Designing a nanobody against a bacterial MIP18 family-like domain-containing protein

Target sequence: MSEAAGMPTEDQLRAAIRPIQDPEIHLGILDLGLIYGVQSEPNGTVRVRMTLTSPACPVGPLLQAQVHSALLKLPGVKEAKVELVWDPPWDPRTMATDDIKMELGLL

Starting nanobody sequence: QVQLVESGGGLVQPGRSLRLSCAASGYTLSSFLVAWYRQAPGKQRELVASILFGGGINYADSVKGRFTISRDNGKNTVYLQMNSLKPEDTAVYYCNVGGSDYWGQGTQVTVSS

Folding the sequences together gives this model.
Amino acid sequence: MSEAAGMPTEDQLRAAIRPIQDPEIHLGILDLGLIYGVQSEPNGTVRVRMTLTSPACPVGPLLQAQVHSALLKLPGVKEAKVELVWDPPWDPRTMATDDIKMELGLL
Amino acid sequence: QVQLVESGGGLVQPGRSLRLSCAASGYTLSSFLVAWYRQAPGKQRELVASILFGGGINYADSVKGRFTISRDNGKNTVYLQMNSLKPEDTAVYYCNVGGSDYWGQGTQVTVSS
């Protein structure tokens, strides 16, 4: 008997994203606080809302593609929607982990 | 399918306190950045406070030391404790989840003597 395919948990979505780094600063996008939310939706869709270190970031499409590709590898995922959001603006002083703040010289 | 309900607003005198609540169904709020915004008549909506799922908190300069954002994961609710309220805090307050373009009706806060 085959088991019905399930959607990833939110923890599994974050685990798939965790290895992805901002290619300019080589720090993880999850620990930087660039991921504003993750959600599995019905019908095989996953959604990620994310931001960039600035609106002028030239590597935005690359990061979106990396996140998109990582999510599509997860079992049960038929479609991944990776949305850029800008509000609230990213602020590493409050959104990054303490280790990342130390790397960025923010204490 | 997803609903956000802001509550806790009211009319209060300057110097008093209110606690706003943002309750959600269809989301696990602990997996999202949650932010409070406010919009006064004739002004643009402005960020008041945000809390990231890992606990990182940001405040607008105008509210630092007076407002506190917090989260209760057991109740799937985010709060904004507003102390030492001033007339300048008069606005409709909205919560927002994950930077989405969905906005509820908000809750009115009016600070007037």
């Amino acid at each position: 008997m085959s088991e019905a395919a399930g959607m990833p948990t939110e923890d599994q979505l974050r685990a798939a994203i965790r290895p992805i780094q901002d290619p300019e600063i080589h720090l993880g996008i999850l620990d930087l606080g660039l991921i504003y939310g993750v959600q599995s939706e019905p019908n095989g869709t996953v959604r990620v809302r994310m931001t960039l270190t600035s609106p002028a970031c030239p590597v935005g499409p690359l990061l979106q593609a990396q996140v998109h590709s990582a999510l599509l590898k997860l079992p049960g995922v038929k479609e991944a929607k990776v949305e850029l959001v800008w509000d609230p603006p990213w602020d590493p002083r409050t959104m990054a982990t303490d280790d990342i703040k130390m790397e960025l010289g923010l204490l | 399918q997803v609903q956000l309900v802001e509550s806790g607003g009211g009319l209060v005198q300057p110097g008093r306190s209110l606690r706003l609540s943002c309750a959600a169904s269809g989301y696990t709020l602990s997996s999202f950045l949650v932010a409070w915004y406010r919009q006064a008549p004739g002004k643009q909506r402005e960020l008041v406070a945000s809390i990231l799922f890992g606990g990182g908190i940001n405040y607008a300069d105008s509210v630092k030391g007076r407002f506190t954002i917090s989260r209760d994961n057991g109740k799937n609710t985010v709060y904004l404790q507003m102390n030492s309220l001033k007339p300048e805090d008069t606005a409709v307050y909205y919560c927002n989840v994950g930077g989405s373009d969905y906005w509820g009706q908000g809750t009115q806060v009016t600070v007037s003597s």

The site on this MIP18 family-like protein spans a helix bearing Glu10 and Arg14, strands bearing Tyr36 to Gln39 and Arg49, and loops bearing Asp87, Pro88, Thr94 and Met95. The nanobody's first binding loop, CDR1, lies against a target strand, with binder Leu33 pairing its backbone with target Tyr36. CDR2 reaches target Arg14, Thr94 and Met95, while the framework meets target Asp87 and Pro88.

All structures and binding changes here come from computer prediction, not measurement. Numbering runs sequentially along each chain, without an antibody scheme. From here on, residues belong to the binder unless assigned to the target.

1. Problem: Is the p.Leu33Glu + p.Gly98Asn variant predicted to bind more tightly than the starting design? Solution: No, less tightly. Leu33 originally rests against target Tyr36 and Pro88, and Gly98 in CDR3 grazes target Tyr36, Arg49 and Val85. The variant cannot be placed reliably. A carboxylate may suit that nonpolar patch poorly, but either substitution could be responsible.

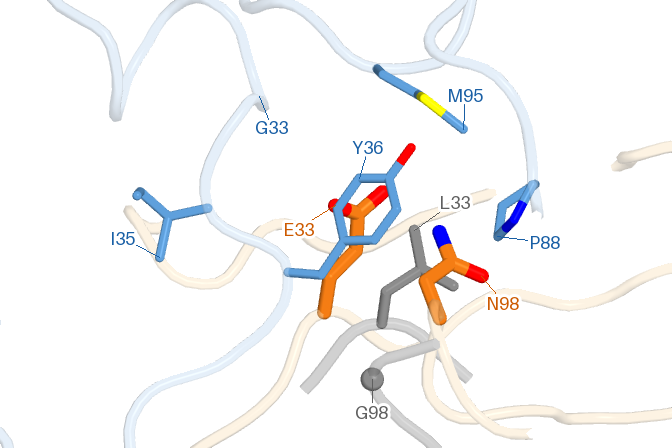
Close-up of p.Leu33Glu + p.Gly98Asn near target Tyr36, Pro88 and Met95, with old side chains gray, new ones orange and target residues blue. These views use one predicted model apiece and draw its polar contacts as dashes; some don't hold up in repeat predictions, and the text doesn't count them.

2. Problem: Does p.Gly98Gln improve predicted recognition of the target? Solution: No, recognition worsens greatly. Glycine's light contact with target Tyr36, Arg49 and Val85 gives way to an uncertain binding arrangement. The position may lack room for a side chain, or the loop may need glycine's flexibility.

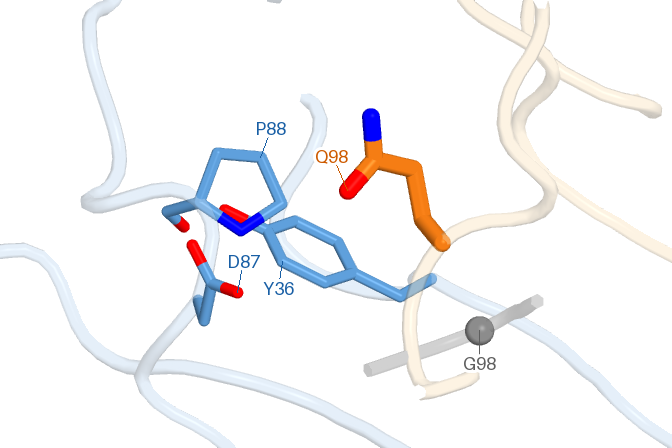
Close-up of p.Gly98Gln with target Tyr36, Asp87 and Pro88.

3. Problem: Evaluate p.Tyr27Trp + p.Phe32His: better binder, worse binder, or equivalent? Solution: A better predicted binder, and the new running best. Phe32 lies against target Gly37 and Gln39. Histidine keeps the first contact, and its ring nitrogens allow hydrogen bonds to target Gln39 and Arg49. The backbones of Gly98 and Gly99 also gain bonds to target Arg49 and Asp87, respectively. Either ring at position 27 only skims the target, so the contacts point to position 32 without proving its role.

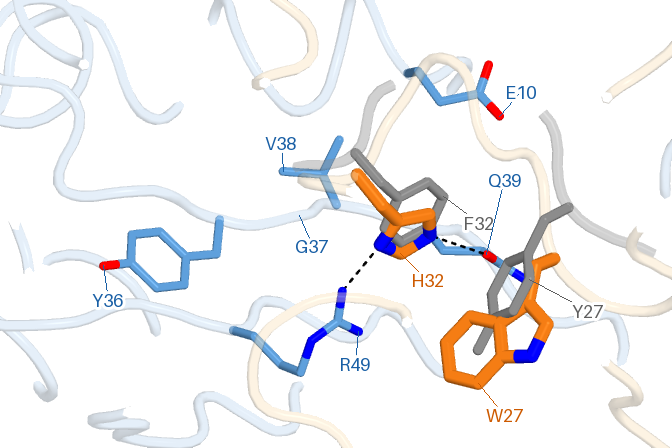
Close-up of p.Tyr27Trp + p.Phe32His with target Gly37, Gln39 and Arg49.

4. Problem: What happens to binding when the binder carries p.Phe53Val + p.Gly56Pro? Solution: Predicted binding deteriorates. In CDR2, Phe53 touches target Arg14, Leu30, Ile35 and Tyr36, whereas the shorter valine reaches only the arginine. Position 56 trades a faint contact with target Thr94 for packing against target Met95. Lost nonpolar coverage or proline's rigid backbone may outweigh that gain.

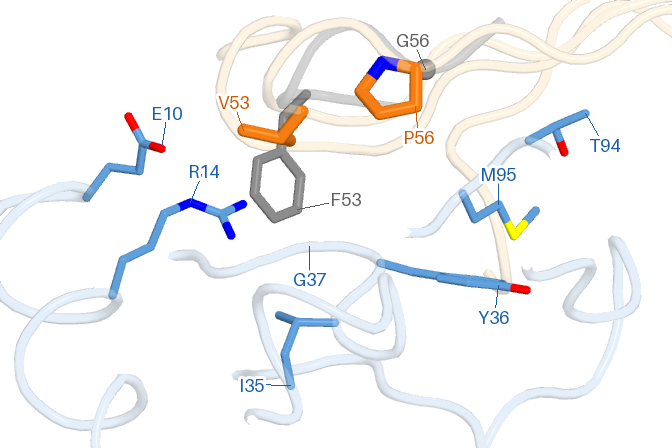
Close-up of p.Phe53Val + p.Gly56Pro with target Arg14, Tyr36 and Met95.

5. Problem: Is the p.Gly26Gln + p.Thr28Ser + p.Gly99Arg variant expected to bind more tightly than the running best? Solution: No, far less tightly. In the running best, the backbones of Gly26 and Thr28 hydrogen-bond to target Gln39, and that of Gly99 to target Asp87. The variant has no dependable pose. A bulky arginine might distort CDR3, although its effect is not isolated.

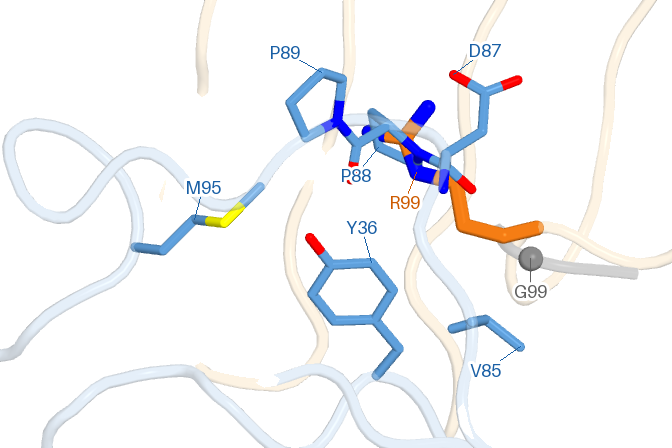
Close-up of p.Gly99Arg, overlaid on the earlier design's pose, with target Val85, Asp87 and Pro88.

6. Problem: Does p.Thr28Asn + p.Phe53Val + p.Gly99Phe confer improved recognition? Solution: No, modelled recognition worsens sharply. The original residues supply backbone bonds to target Gln39 and Asp87, plus the packing of Phe53 between the target's helix and strand. What replaces these is unclear, because the complex is uncertain. Valine at 53 and a large residue at 99 both recur from weaker variants, so both are suspects.

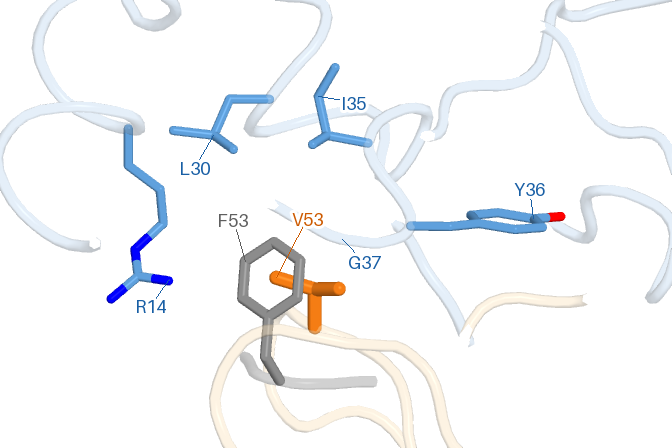
Close-up of p.Phe53Val, overlaid on the earlier design's pose, with target Arg14, Ile35 and Tyr36.

7. Problem: Is p.Ser31Gly + p.Gly56Val + p.Gly99Thr a better, worse or equivalent binder? Solution: A much worse predicted binder. Beforehand, Ser31 touches target Glu10 and pairs with the backbone of target Val38, while Gly56 grazes target Thr94. Afterward, no trustworthy arrangement emerges. Replacement of Gly99 is the feature shared with the previous two variants, suggesting that glycine matters beside target Asp87.

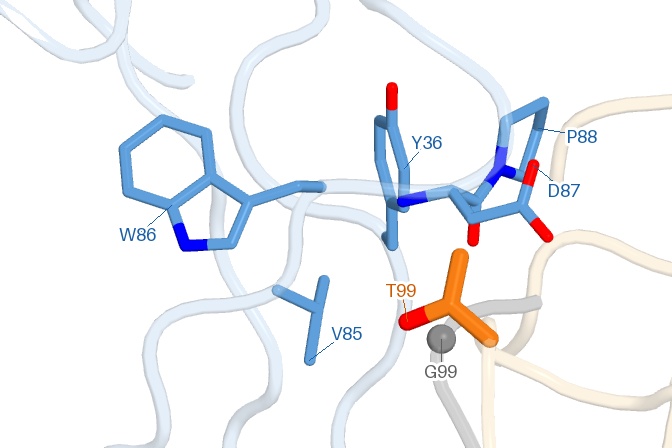
Close-up of p.Gly99Thr, overlaid on the earlier design's pose, with target Val85, Trp86 and Asp87.

8. Problem: How does binding respond to p.Gly56Gln? Solution: It is predicted to stay about level. Where glycine hardly reaches target Thr94, glutamine lies against target Met95 and hydrogen-bonds to its backbone. The added contacts bring no clear benefit, perhaps because ordering a flexible side chain has a cost. The running best is unchanged.

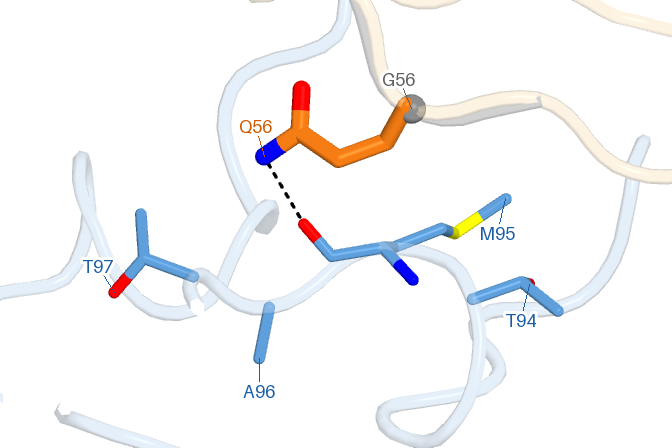
Close-up of p.Gly56Gln with target Thr94, Met95 and Ala96.

9. Problem: Does the p.His32Tyr variant bind more tightly than the running best in the prediction? Solution: No, much less tightly. Histidine sits on target Gly37 and bonds to target Gln39 and Arg49, but tyrosine yields no convincing placement. Since phenylalanine fits here in the starting design, the projecting hydroxyl may be the difficulty.

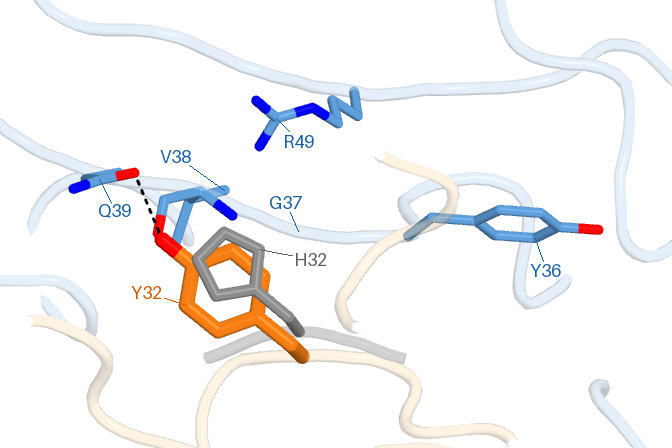
Close-up of p.His32Tyr with target Gly37, Gln39 and Arg49.

10. Problem: Does p.His32Trp confer improved recognition? Solution: Yes, predicted recognition improves greatly, and this becomes the running best. Tryptophan keeps a hydrogen bond to target Gln39 and spreads across target Gly37, Gln39, Arg47 and Arg49. Histidine's bond to target Arg49 disappears, as do the Gly98 and Gly99 backbone bonds and the contact of Phe53 with target Leu30. The broad indole plausibly compensates by covering the flat glycine surface and the long side chains around it. Size alone therefore seems not to explain tyrosine's result.

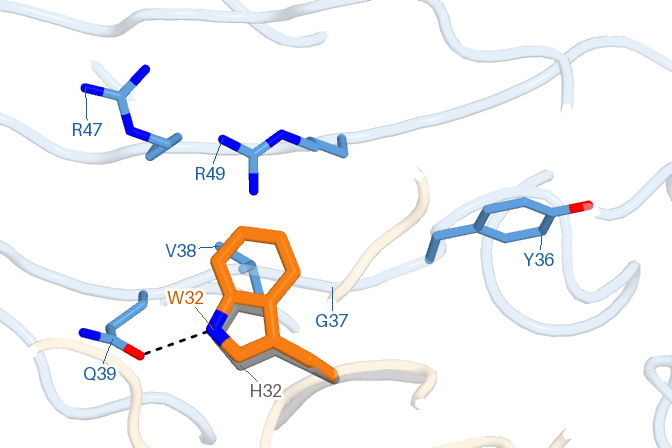
Close-up of p.His32Trp with target Gly37, Gln39, Arg47 and Arg49.

11. Problem: Evaluate p.Leu52Lys + p.Gly56Leu + p.Ile57Arg: better, worse, or equivalent? Solution: A worse binder, as computed. Lys52 retains leucine's contact with target Met95 and adds a bond to the backbone of target Ile35. Leu56 still only brushes target Thr94, and Arg57 loses isoleucine's faint contact there. Partly burying a charge beside methionine may be costly, but the contacts do not settle the cause.

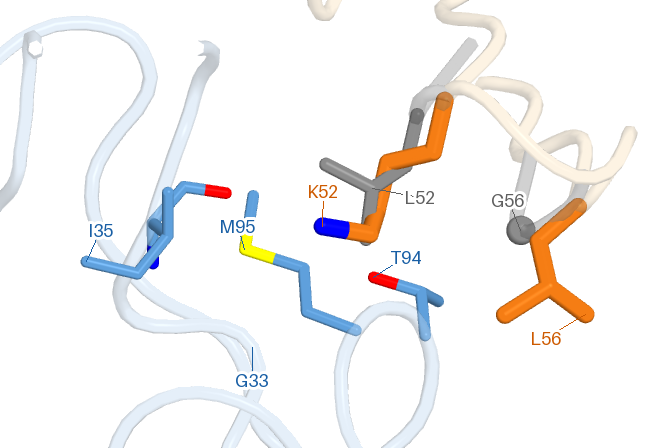
Close-up of p.Leu52Lys + p.Gly56Leu with target Ile35, Thr94 and Met95.

12. Problem: What happens to binding with p.Ser31Gly + p.Phe53Leu + p.Gly56Gln? Solution: Predicted binding improves, and all three substitutions carry forward. Gly31 keeps the backbone pairing with target Val38 and adds a backbone bond to target Glu10. Leu53 still touches target Arg14 and Tyr36, exchanges target Gly37 for Ile35, and bonds to the arginine through its backbone. Gln56 again engages target Met95. Nearby, Ser30 gains bonds to target Glu10 and Arg14, and Leu52 reaches target Gly33, while Ser100 leaves target Arg49. Smaller residues at 31 and 53 may let the binder approach the helix, though no substitution can be credited alone.

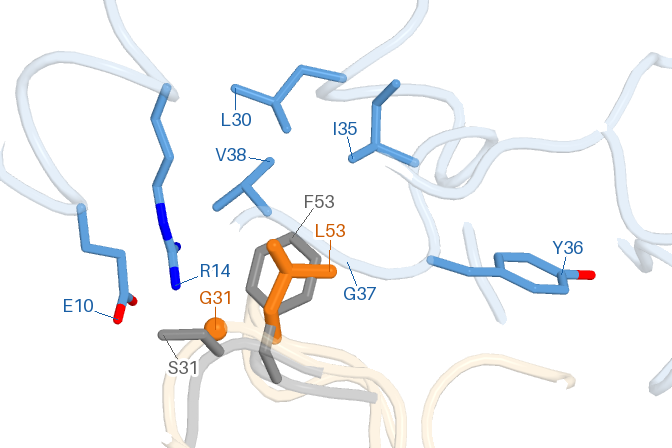
Close-up of p.Ser31Gly + p.Phe53Leu with target Glu10, Arg14, Ile35 and Val38.

13. Problem: Is the p.Gly31Tyr + p.Gln56Ser variant predicted to bind more tightly than the running best? Solution: No, far less tightly. Tyr31 keeps the strand pairing and leans on target Glu10 and Gln39, but the bonds from positions 30 and 31 to the target helix vanish. Ser56 gives up glutamine's hold on target Met95. The ring may push CDR1 away from the helix, with the shorter serine possibly adding to the loss.

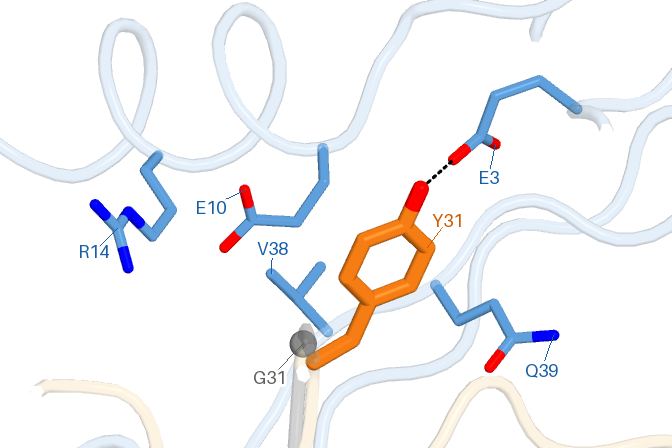
Close-up of p.Gly31Tyr with target Glu10, Arg14, Val38 and Gln39.

14. Problem: Does p.Gly26Ile improve recognition? Solution: No, modelled recognition is essentially unaffected, and Gly26 stays. Both residues bond to target Gln39 through the backbone, which may explain why the side chain makes little difference.

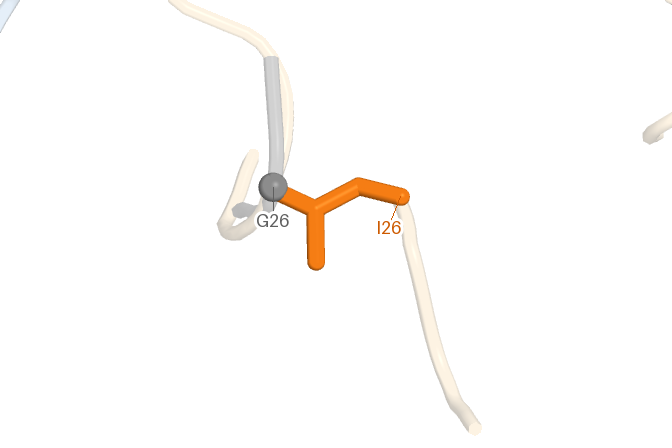
Close-up of p.Gly26Ile, with no target residue near enough to be drawn.

15. Problem: Evaluate p.Leu33Ile: better binder, worse binder, or equivalent? Solution: A far worse predicted binder. Both isomers pair with the backbone of target Tyr36 and contact target Tyr36 and Pro88, so the contacts do not explain the drop. Isoleucine branches closer to the backbone, which could disturb a close fit.

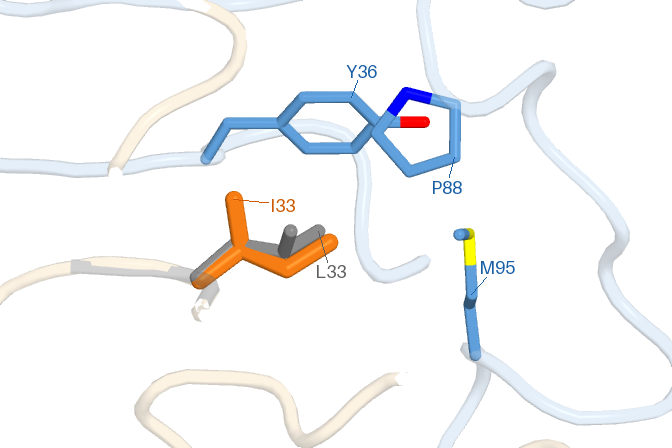
Close-up of p.Leu33Ile with target Tyr36, Pro88 and Met95.

16. Problem: What happens to binding when the binder carries p.Ser30Tyr + p.Leu33Trp? Solution: It is expected to deteriorate greatly. Tyr30 lies along the helix and exchanges serine's bond to target Glu10 for one to target Asp11. Trp33 keeps leucine's contacts and adds target Met95. However, Gly31 loses its bond to target Glu10, and Trp32 loses contact with target Val38 and Arg47. The larger rings may gain surface by displacing their neighbours.

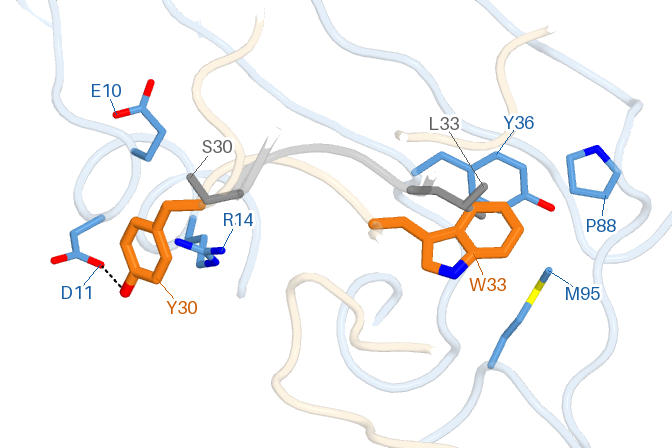
Close-up of p.Ser30Tyr + p.Leu33Trp with target Glu10, Asp11, Tyr36 and Met95.

17. Problem: Is the p.Trp27Asn + p.Gly98Glu + p.Gly99Arg variant computed to bind more tightly than the running best? Solution: No, much less tightly. Trp27 only skims target Gln39 and Arg49, and the glycines lightly touch the surface around target Val85. The variant cannot be positioned with confidence. Crowding or reshaping of CDR3 would fit the earlier results, although losing Trp27 may also count.

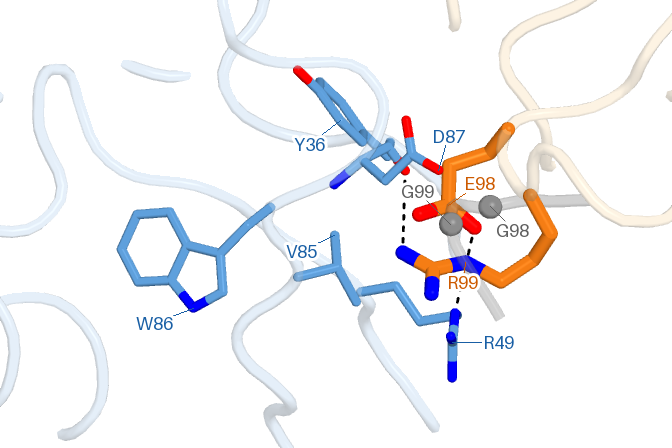
Close-up of p.Gly98Glu + p.Gly99Arg with target Tyr36, Arg49, Val85 and Asp87.

18. Problem: Does p.Gly31Ala confer improved recognition? Solution: No, predicted recognition is about the same, and Gly31 stays. Alanine preserves the pairing with target Val38 and touches target Glu10 in place of bonding to it. Leu53 loses its bond to target Arg14 and its contact with target Ile35, while Ser100 regains target Arg49. A methyl group seems small enough to accommodate.

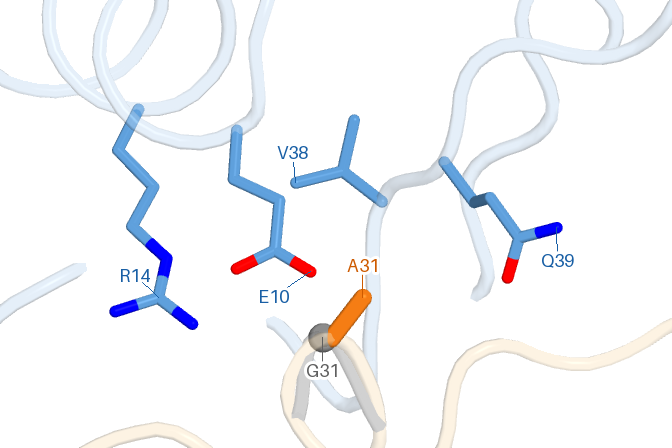
Close-up of p.Gly31Ala with target Glu10, Arg14 and Val38.

The best design overall is variant 12, which is predicted to bind far better than the start and has a confidently modelled interface. Relative to the start, it carries p.Tyr27Trp + p.Ser31Gly + p.Phe32Trp + p.Phe53Leu + p.Gly56Gln.

Final sequence: QVQLVESGGGLVQPGRSLRLSCAASGWTLSGWLVAWYRQAPGKQRELVASILLGGQINYADSVKGRFTISRDNGKNTVYLQMNSLKPEDTAVYYCNVGGSDYWGQGTQVTVSS

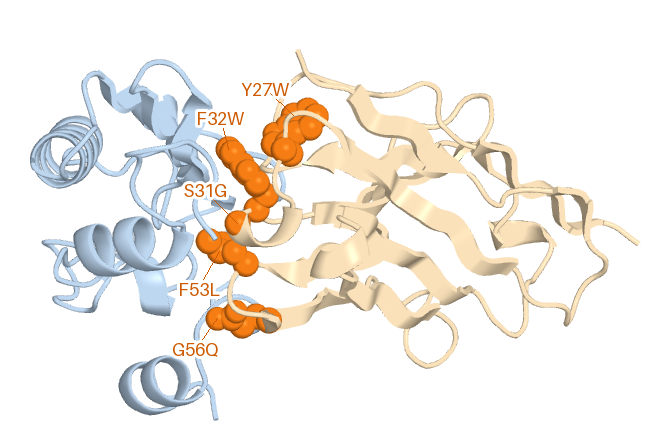
The whole final complex, with the target pale blue, the binder pale orange and side chains that differ from the start as orange spheres.

The predictions favor a binder whose CDR1 pairs with the target strand, joining positions 31 and 33 to target Val38 and Tyr36. Tryptophan at 32, offering a broad ring and a hydrogen bond to target Gln39, gives the clearest single gain. Position 33 favors leucine, even over isoleucine. Beside the target helix, the preferred combination is Ser30, glycine or alanine at 31, and Leu53.

Leu52 and Asn58 support the interface at target Met95 and Thr94, as do framework Tyr37 and Leu47 at target Asp87 and Pro88, though none is tested alone. Position 56 accepts glycine or glutamine, and position 26 glycine or isoleucine.

The predictions disfavor tyrosine at 32, isoleucine at 33 and glutamine at 98. Combined substitutions also argue, less directly, against large rings at 30, 31 or 33, charges at 33 or 52, and valine at 53. Both Gly98 and Gly99 are best kept, since every variant replacing either is predicted to bind less well.